Researcher: The target is vacuolar protein sorting-associated protein 54, with this sequence: MNIILIIFPYQYEVKAPVPSACFRNICKQMAKMHEAIIDLLPEEQTQMLFLRINASYKLHLKKQLSHLNVINDGGPQNGLVTADVAFYTGNLQALKGLKDLDLNMAEIWEQKR

The starting minibinder is: NLELLEEKMEKVFGEFVKDNEELLREAAEKRRGNGEAEEEAEEEVELSQEFNEILYEAFSDIIEELRAEAQS

Predicted starting complex, target first:
Amino acid sequence: MNIILIIFPYQYEVKAPVPSACFRNICKQMAKMHEAIIDLLPEEQTQMLFLRINASYKLHLKKQLSHLNVINDGGPQNGLVTADVAFYTGNLQALKGLKDLDLNMAEIWEQKR
Amino acid sequence: NLELLEEKMEKVFGEFVKDNEELLREAAEKRRGNGEAEEEAEEEVELSQEFNEILYEAFSDIIEELRAEAQS
């Protein structure tokens, strides 16, 4: 499936909930995953797991933003992405053991010349 | 215990399917309940499913590493 053509929240300038339903769902799912593993994996491996998830998601989001030509220009679409990312980062860092992880999302933006 | 971890995560990934179905229902309800609203909701579910694949792959990688250590 070509997800780039279907990134619903970022293709509309119509009033959209902040955070988006997709990001609320993603954060709920990460919390469920964290809850299931926290007592079974050592903290270091839990942190590595979520760092890997974050890295893969950054790459995926970067591709989607580049394809849709959503740029880091301070506009309305940029503002929607920024709000979703802040929600994501805050929720992930609130999970036990993940507070100090480096979840820098600046990499999602394609560099221009 | 890897077997217990895998069992818990299988349940968790099954719950993600139900979460995505609820997302579909909520989006369709808010979008008027015409065919276009339902189709847009299905596209949001597909987006969430792709994110779930990222979660599954990351978890699978960690499990493979743990299995390798247990076998050495």

Modeller: However plausible they sound, all the structures and binding effects here are computed, not measured.

Researcher: In the first round, is Glu44Arg + Glu46Lys favourable for binding?

Modeller: No, it is predicted to be unfavourable. On the binder's second helix, position 44 trades packing against target Phe8 for a salt bridge with target Glu13, while 46 makes no lasting contact either way. The new charge pair apparently cannot offset the cost of these substitutions.

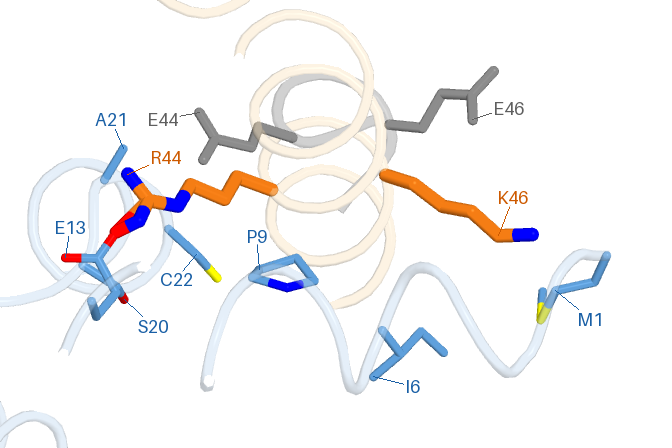
Glu44Arg + Glu46Lys near target Pro9 and Glu13, with old side chains gray, new ones orange and target residues blue. Throughout, dashed lines are the polar contacts of just the one model drawn; the text counts only contacts that most of the models share.

Researcher: Give me a call on Phe13His + Glu44Leu: keep, cut or indifferent?

Modeller: Cut; predicted binding worsens. Leu44 moves from target Phe8 to Pro9, and position 13, on the first helix, still only grazes target Met33. A polar histidine may support the binder's own core less well, but the contacts don't settle it.

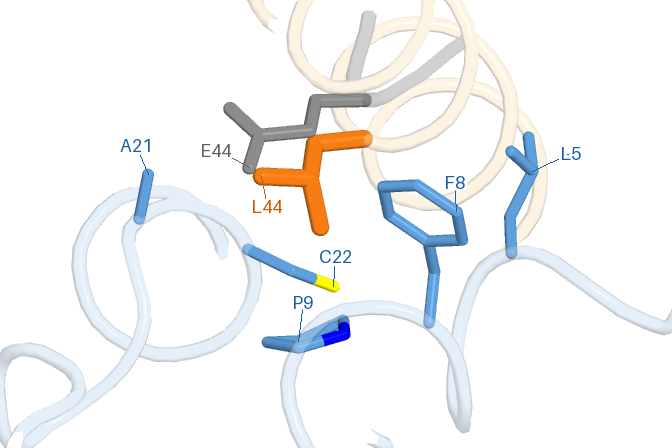
Glu44Leu with target Phe8 and Pro9.

Researcher: Does Ala58Val weaken or strengthen the grip?

Modeller: It weakens the modelled grip. The larger valine keeps target Ile53 and adds Arg52, while binder Asp19 loses its distant salt bridge to target Lys28. The local contacts don't explain the drop.

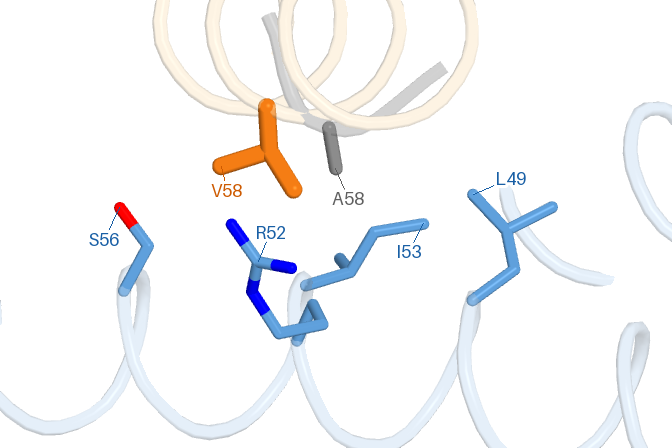
Ala58Val with target Arg52 and Ile53.

Researcher: Is Ala58Val + Ile62Phe an upgrade?

Modeller: Yes, a predicted upgrade, and it becomes the working design. Late in the second helix, Phe62 keeps isoleucine's contacts with target Leu41 and Leu49 and extends to Gln45 and Arg52. Since Val58 alone hurts, the broad ring probably supplies the gain, by itself or together with the valine.

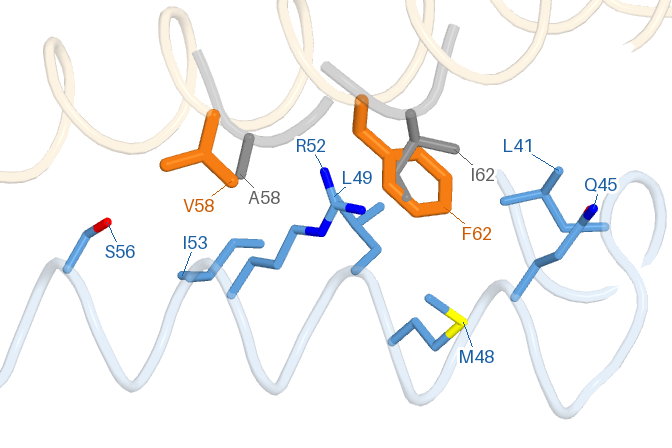
Ala58Val + Ile62Phe with target Leu41, Gln45, Leu49, Arg52 and Ile53.

Researcher: Is Ser48His + Glu65Asp + Leu66Trp favourable?

Modeller: No, unfavourable in the prediction. His48 preserves the hydrogen bond to target Asn25, Asp65 preserves the salt bridge to target Arg52, and Trp66 adds packing on target Leu41, Pro42 and Gln45. Binder Val12 loses target Lys32, but no culprit stands out.

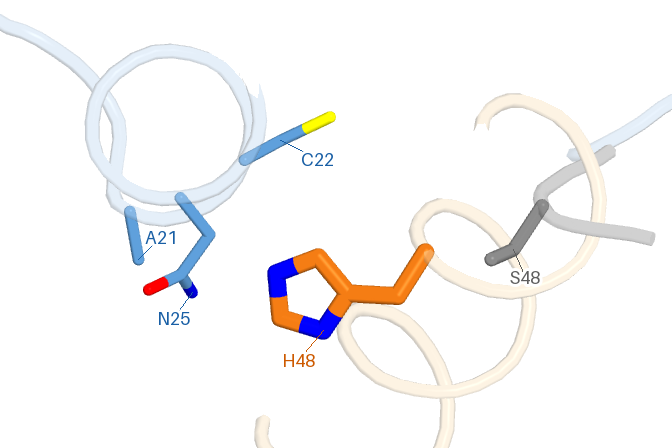
Ser48His with target Cys22 and Asn25.

Researcher: Your call on Phe16Ile + Glu43Ser?

Modeller: Indifferent; predicted binding is flat, so neither is adopted. Ile16 holds target Gln29 but gives up Lys32, and Ser43 just brushes target Ile6. The aromatic ring at 16 seems dispensable.

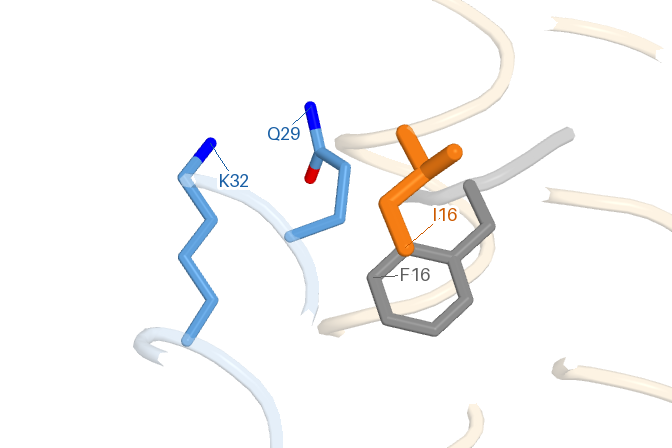
Phe16Ile with target Gln29 and Lys32.

Researcher: What does Glu46Gln do to the grip?

Modeller: The computed grip is essentially unchanged. Neither side chain engages the target, so removing this charge probably matters little.

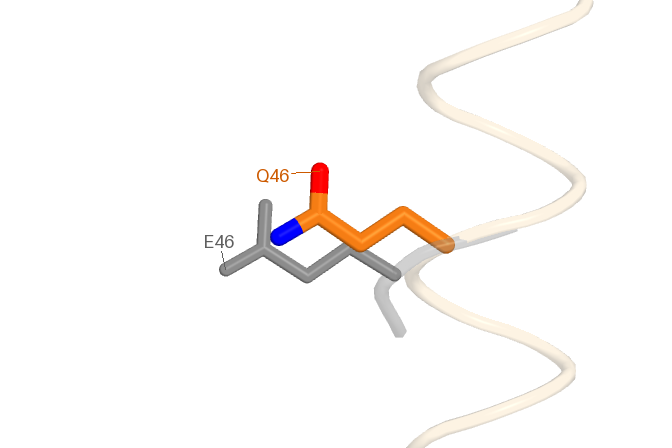
Glu46Gln, with no target residue close enough to be drawn.

Researcher: Is Leu4Ile + Leu5Phe + Ser48Asn + Phe62Val an upgrade on the working design?

Modeller: No, a large predicted downgrade. Val62 retains only target Leu49 from the ring's patch, Ile4 slips away from target Leu40, and Asn48 loses the hydrogen bond to target Asn25. Phe5 keeps leucine's partners. Lost hydrophobic packing is a likely cause, though the blame can't be apportioned.

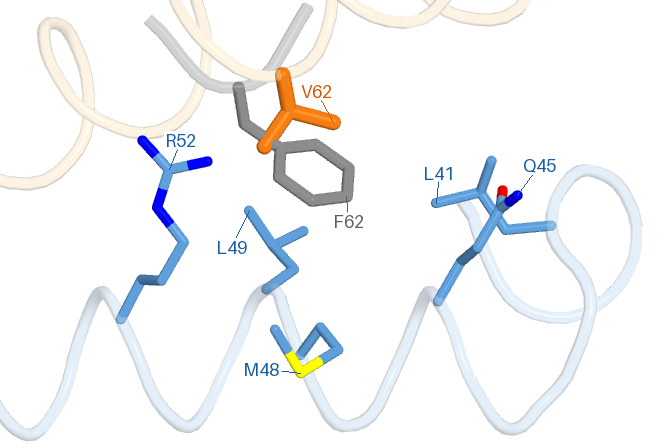
Phe62Val with target Leu41, Gln45, Leu49 and Arg52.

Researcher: Is Lys8Arg a favourable change?

Modeller: Yes, it is predicted to be favourable and is carried forward. Like lysine, this first-helix arginine lies against target Ala36 and Leu40, but it adds a hydrogen bond to the Ala36 backbone and a salt bridge with target Asp39. Its long reach and forked guanidinium tip probably let it do both.

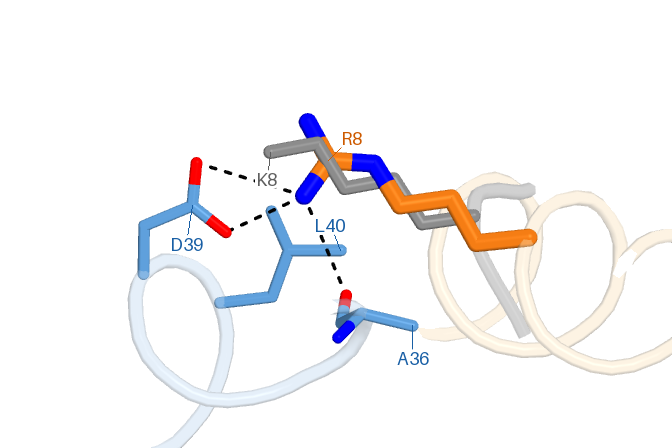
Lys8Arg with target Ala36, Asp39 and Leu40.

Researcher: Keep or cut Glu15Asp + Ser48His + Glu53Ile?

Modeller: Cut; modelled binding worsens. The shorter Asp15 loses the salt bridge to target Lys32. His48 still hydrogen-bonds to target Asn25 but no longer to Gln29, and position 53 stays out of contact. Binder Phe51 also loses target Gln29 and Met30, so several losses may contribute.

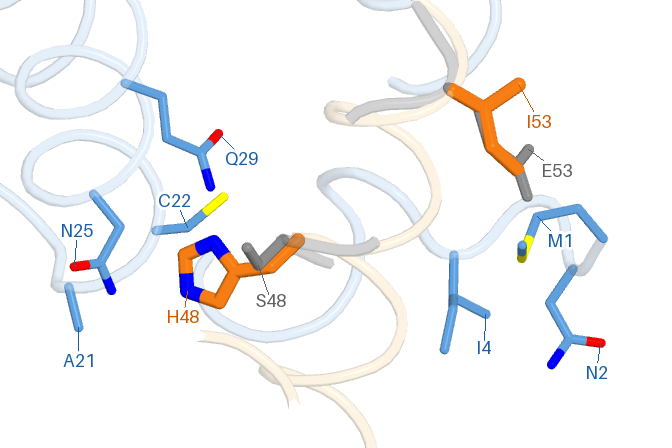
Ser48His + Glu53Ile with target Asn2, Asn25 and Gln29.

Researcher: Does Asn1Phe + Arg8Phe + Val12Asp + Leu47Phe strengthen or weaken the grip?

Modeller: It greatly weakens the predicted grip, and no reliable bound arrangement emerges, so the reasons are guesses. Phe8 cannot make arginine's polar bonds, Asp12 puts a charge near target Met33, and Phe47 adds bulk where leucine met target Ile6 and Cys22. Position 1, at the binder's tip, had no steady partner.

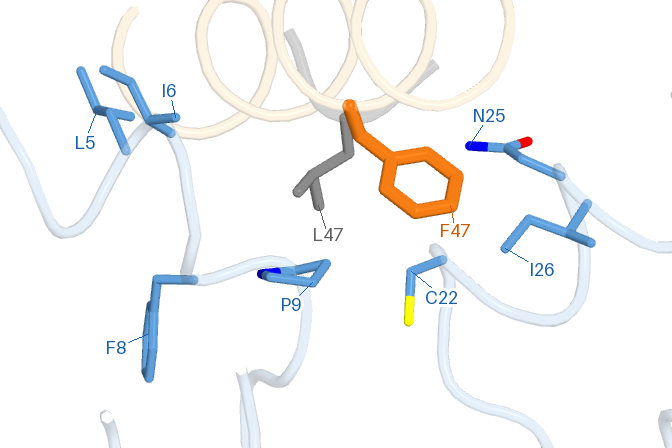
Leu47Phe with target Ile6 and Cys22.

Researcher: Is Glu40His + Glu43Ser + Leu55Met + Phe59Ile an upgrade?

Modeller: Yes, a predicted upgrade, and all four enter the working design. Mid-helix, Met55 keeps target Met33 and Ile53 and also reaches Gln29, Met30 and Tyr57. Ile59 adds target Leu49 and Ile53 to Met33, while His40 and Ser43 only skim the target. Flexible methionine and branched isoleucine may fit this hydrophobic surface better, but the binder also shifts position and no substitution is isolated.

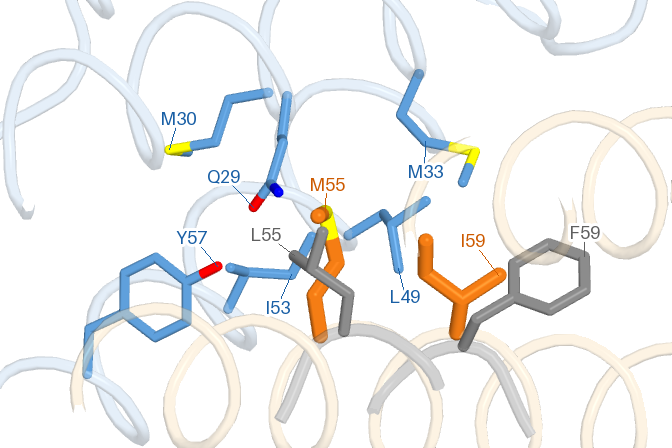
Leu55Met + Phe59Ile with target Met30, Met33, Leu49, Ile53 and Tyr57.

Researcher: Is Phe16Ile + Leu47Gly + Ser48Ala favourable?

Modeller: Yes, favourable as modelled, and all three are kept. Each side chain shrinks: Ile16 again drops target Lys32, Gly47 nearly lets go of target Cys22, and Ala48 packs against both Cys22 and Asn25. Binder Asp19 gains a salt bridge to target Lys32, and binder Asn52 a hydrogen bond to target Asn25. Less bulk may let the helices settle closer.

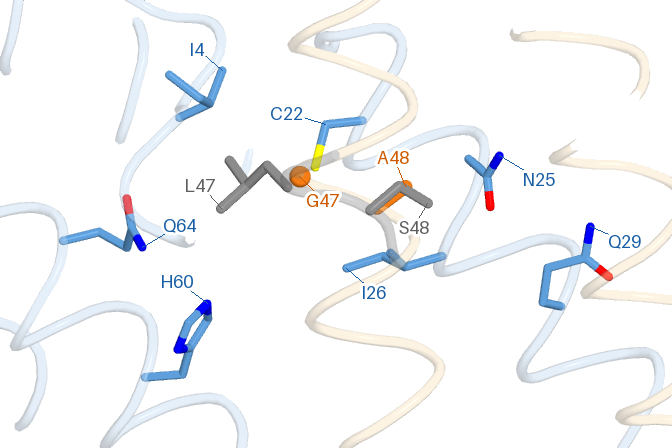
Leu47Gly + Ser48Ala with target Cys22 and Asn25.

Researcher: What's the call on Leu5Phe + Met55Tyr?

Modeller: Cut; predicted binding worsens sharply. Phe5 loses target Leu40, while Tyr55 swaps target Met30 for Gln29. Binder Phe51 also loses its backbone hydrogen bond with target Tyr57. Rigid rings may fit poorly where aliphatic chains sat, though either substitution could be responsible.

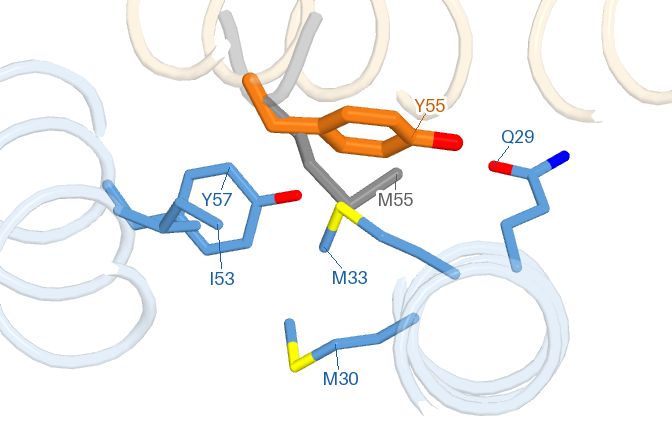
Met55Tyr with target Gln29, Met30 and Tyr57.

Researcher: How does Leu23Gln + Glu42Ile affect the grip?

Modeller: The expected grip is about the same. Gln23 forms a hydrogen bond to target Asn25, which leucine only grazed, but binder Asn20 and Asn52 switch theirs from that residue to target Gln29. This looks like reshuffling with no net gain. Position 42 stays off the interface.

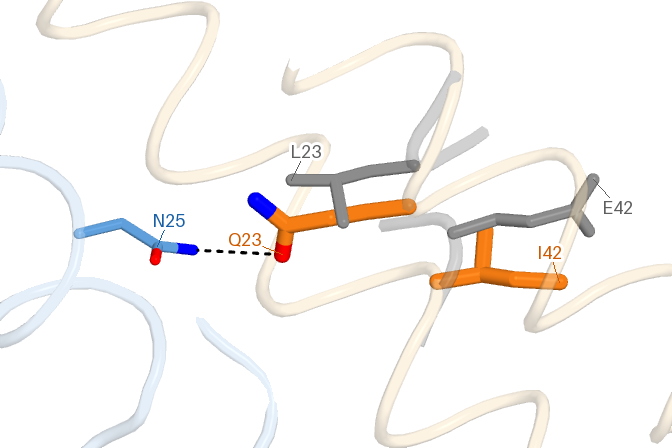
Leu23Gln + Glu42Ile with target Asn25.

Researcher: Is Glu46Gln + Leu66Arg an upgrade?

Modeller: No, a sideways move in the prediction. Gln46 again has no partner, and Arg66, near the binder's end, brushes target Gln45 and Met48 as lightly as leucine did Leu41 and Gln45. Both positions seem peripheral.

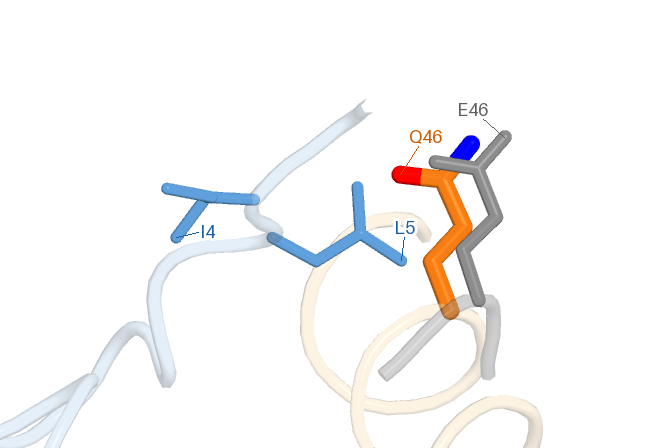
Glu46Gln with target Ile4 and Leu5.

Researcher: Is Lys11Arg favourable?

Modeller: It is predicted to be neutral. Lysine has no steady partner, and arginine merely grazes target Ala36. Unlike at position 8, it finds no salt bridge, which may be why the same swap earns nothing.

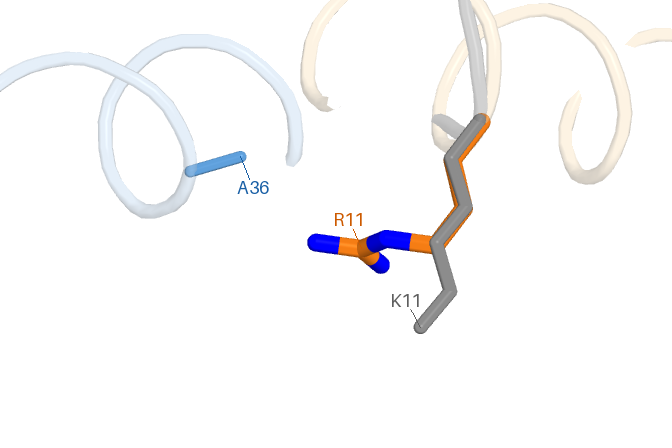
Lys11Arg with target Ala36.

Researcher: Keep or cut Leu5Ala + Glu15Asp?

Modeller: Cut; computed binding worsens. Ala5 retains target Leu40 but loses Ile37 and Leu41, and Asp15 again drops the salt bridge to target Lys32. Both side chains look too short, and either could account for the decline.

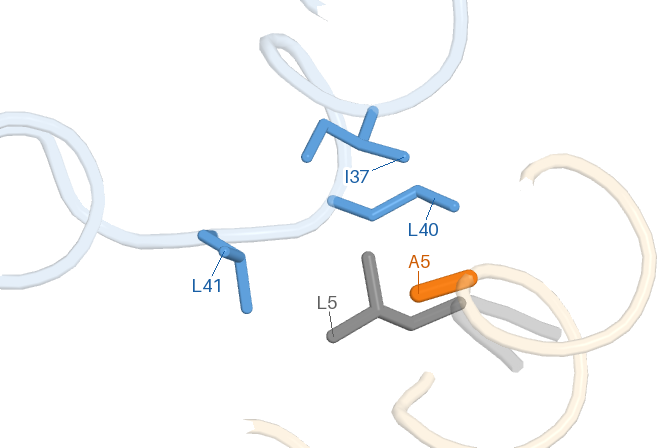
Leu5Ala with target Ile37, Leu40 and Leu41.

Researcher: Does Met9Val + Glu46Gln + Leu66Arg strengthen or weaken the grip?

Modeller: Neither; the modelled grip barely moves. Val9 packs against target Met33 as methionine did, and Gln46 and Arg66 remain marginal. That pair is neutral by itself, so a smaller hydrophobic residue seems sufficient at 9.

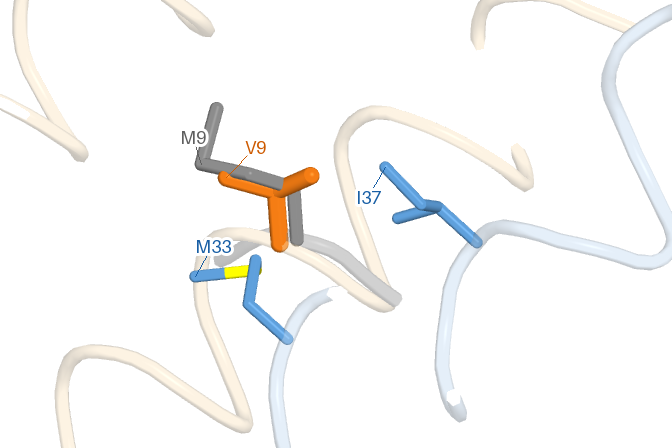
Met9Val with target Met33 and Ile37.

Researcher: Which design is best overall?

Modeller: The working design, carrying Lys8Arg + Phe16Ile + Glu40His + Glu43Ser + Leu47Gly + Ser48Ala + Leu55Met + Ala58Val + Phe59Ile + Ile62Phe. It is predicted to bind far better than the start, with a confidently modelled interface.

Its sequence is: NLELLEERMEKVFGEIVKDNEELLREAAEKRRGNGEAEEHAESEVEGAQEFNEIMYEVISDFIEELRAEAQS

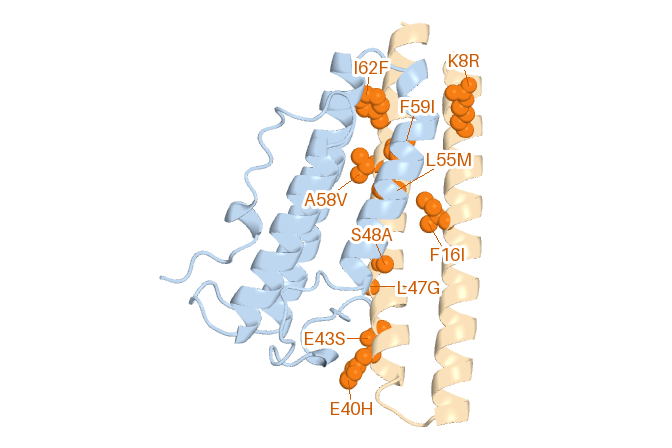
The whole final complex, with the target pale blue, the binder pale orange and side chains that differ from the start as orange spheres.

Researcher: What does this target want from a binder?

Modeller: The predictions favour a fitted hydrophobic face. On the binder's second helix, Phe51 and Ile54 lie against target Tyr57 and His60, flexible Met55 and branched Ile59 cover target Met33 and Ile53, and aromatic Phe62 spans target Leu41 to Arg52 alongside Val58. On the first helix, Leu4 and Leu5 cover the patch around target Leu40.

Around that face, they favour charged side chains long enough to reach their partners: Arg8 for target Asp39 and Glu15 for target Lys32, with Asp19 also pairing with Lys32 and Glu65 with target Arg52. Small residues at 47 and 48 suit the surface by target Cys22 and Asn25.

They argue against shortening 5, 15 or 62, putting rings at 5 or 55, and adding bulk at 48, though those lessons come from combined substitutions. The changes tried at the peripheral positions 11, 42, 46 and 66 bring no predicted gain.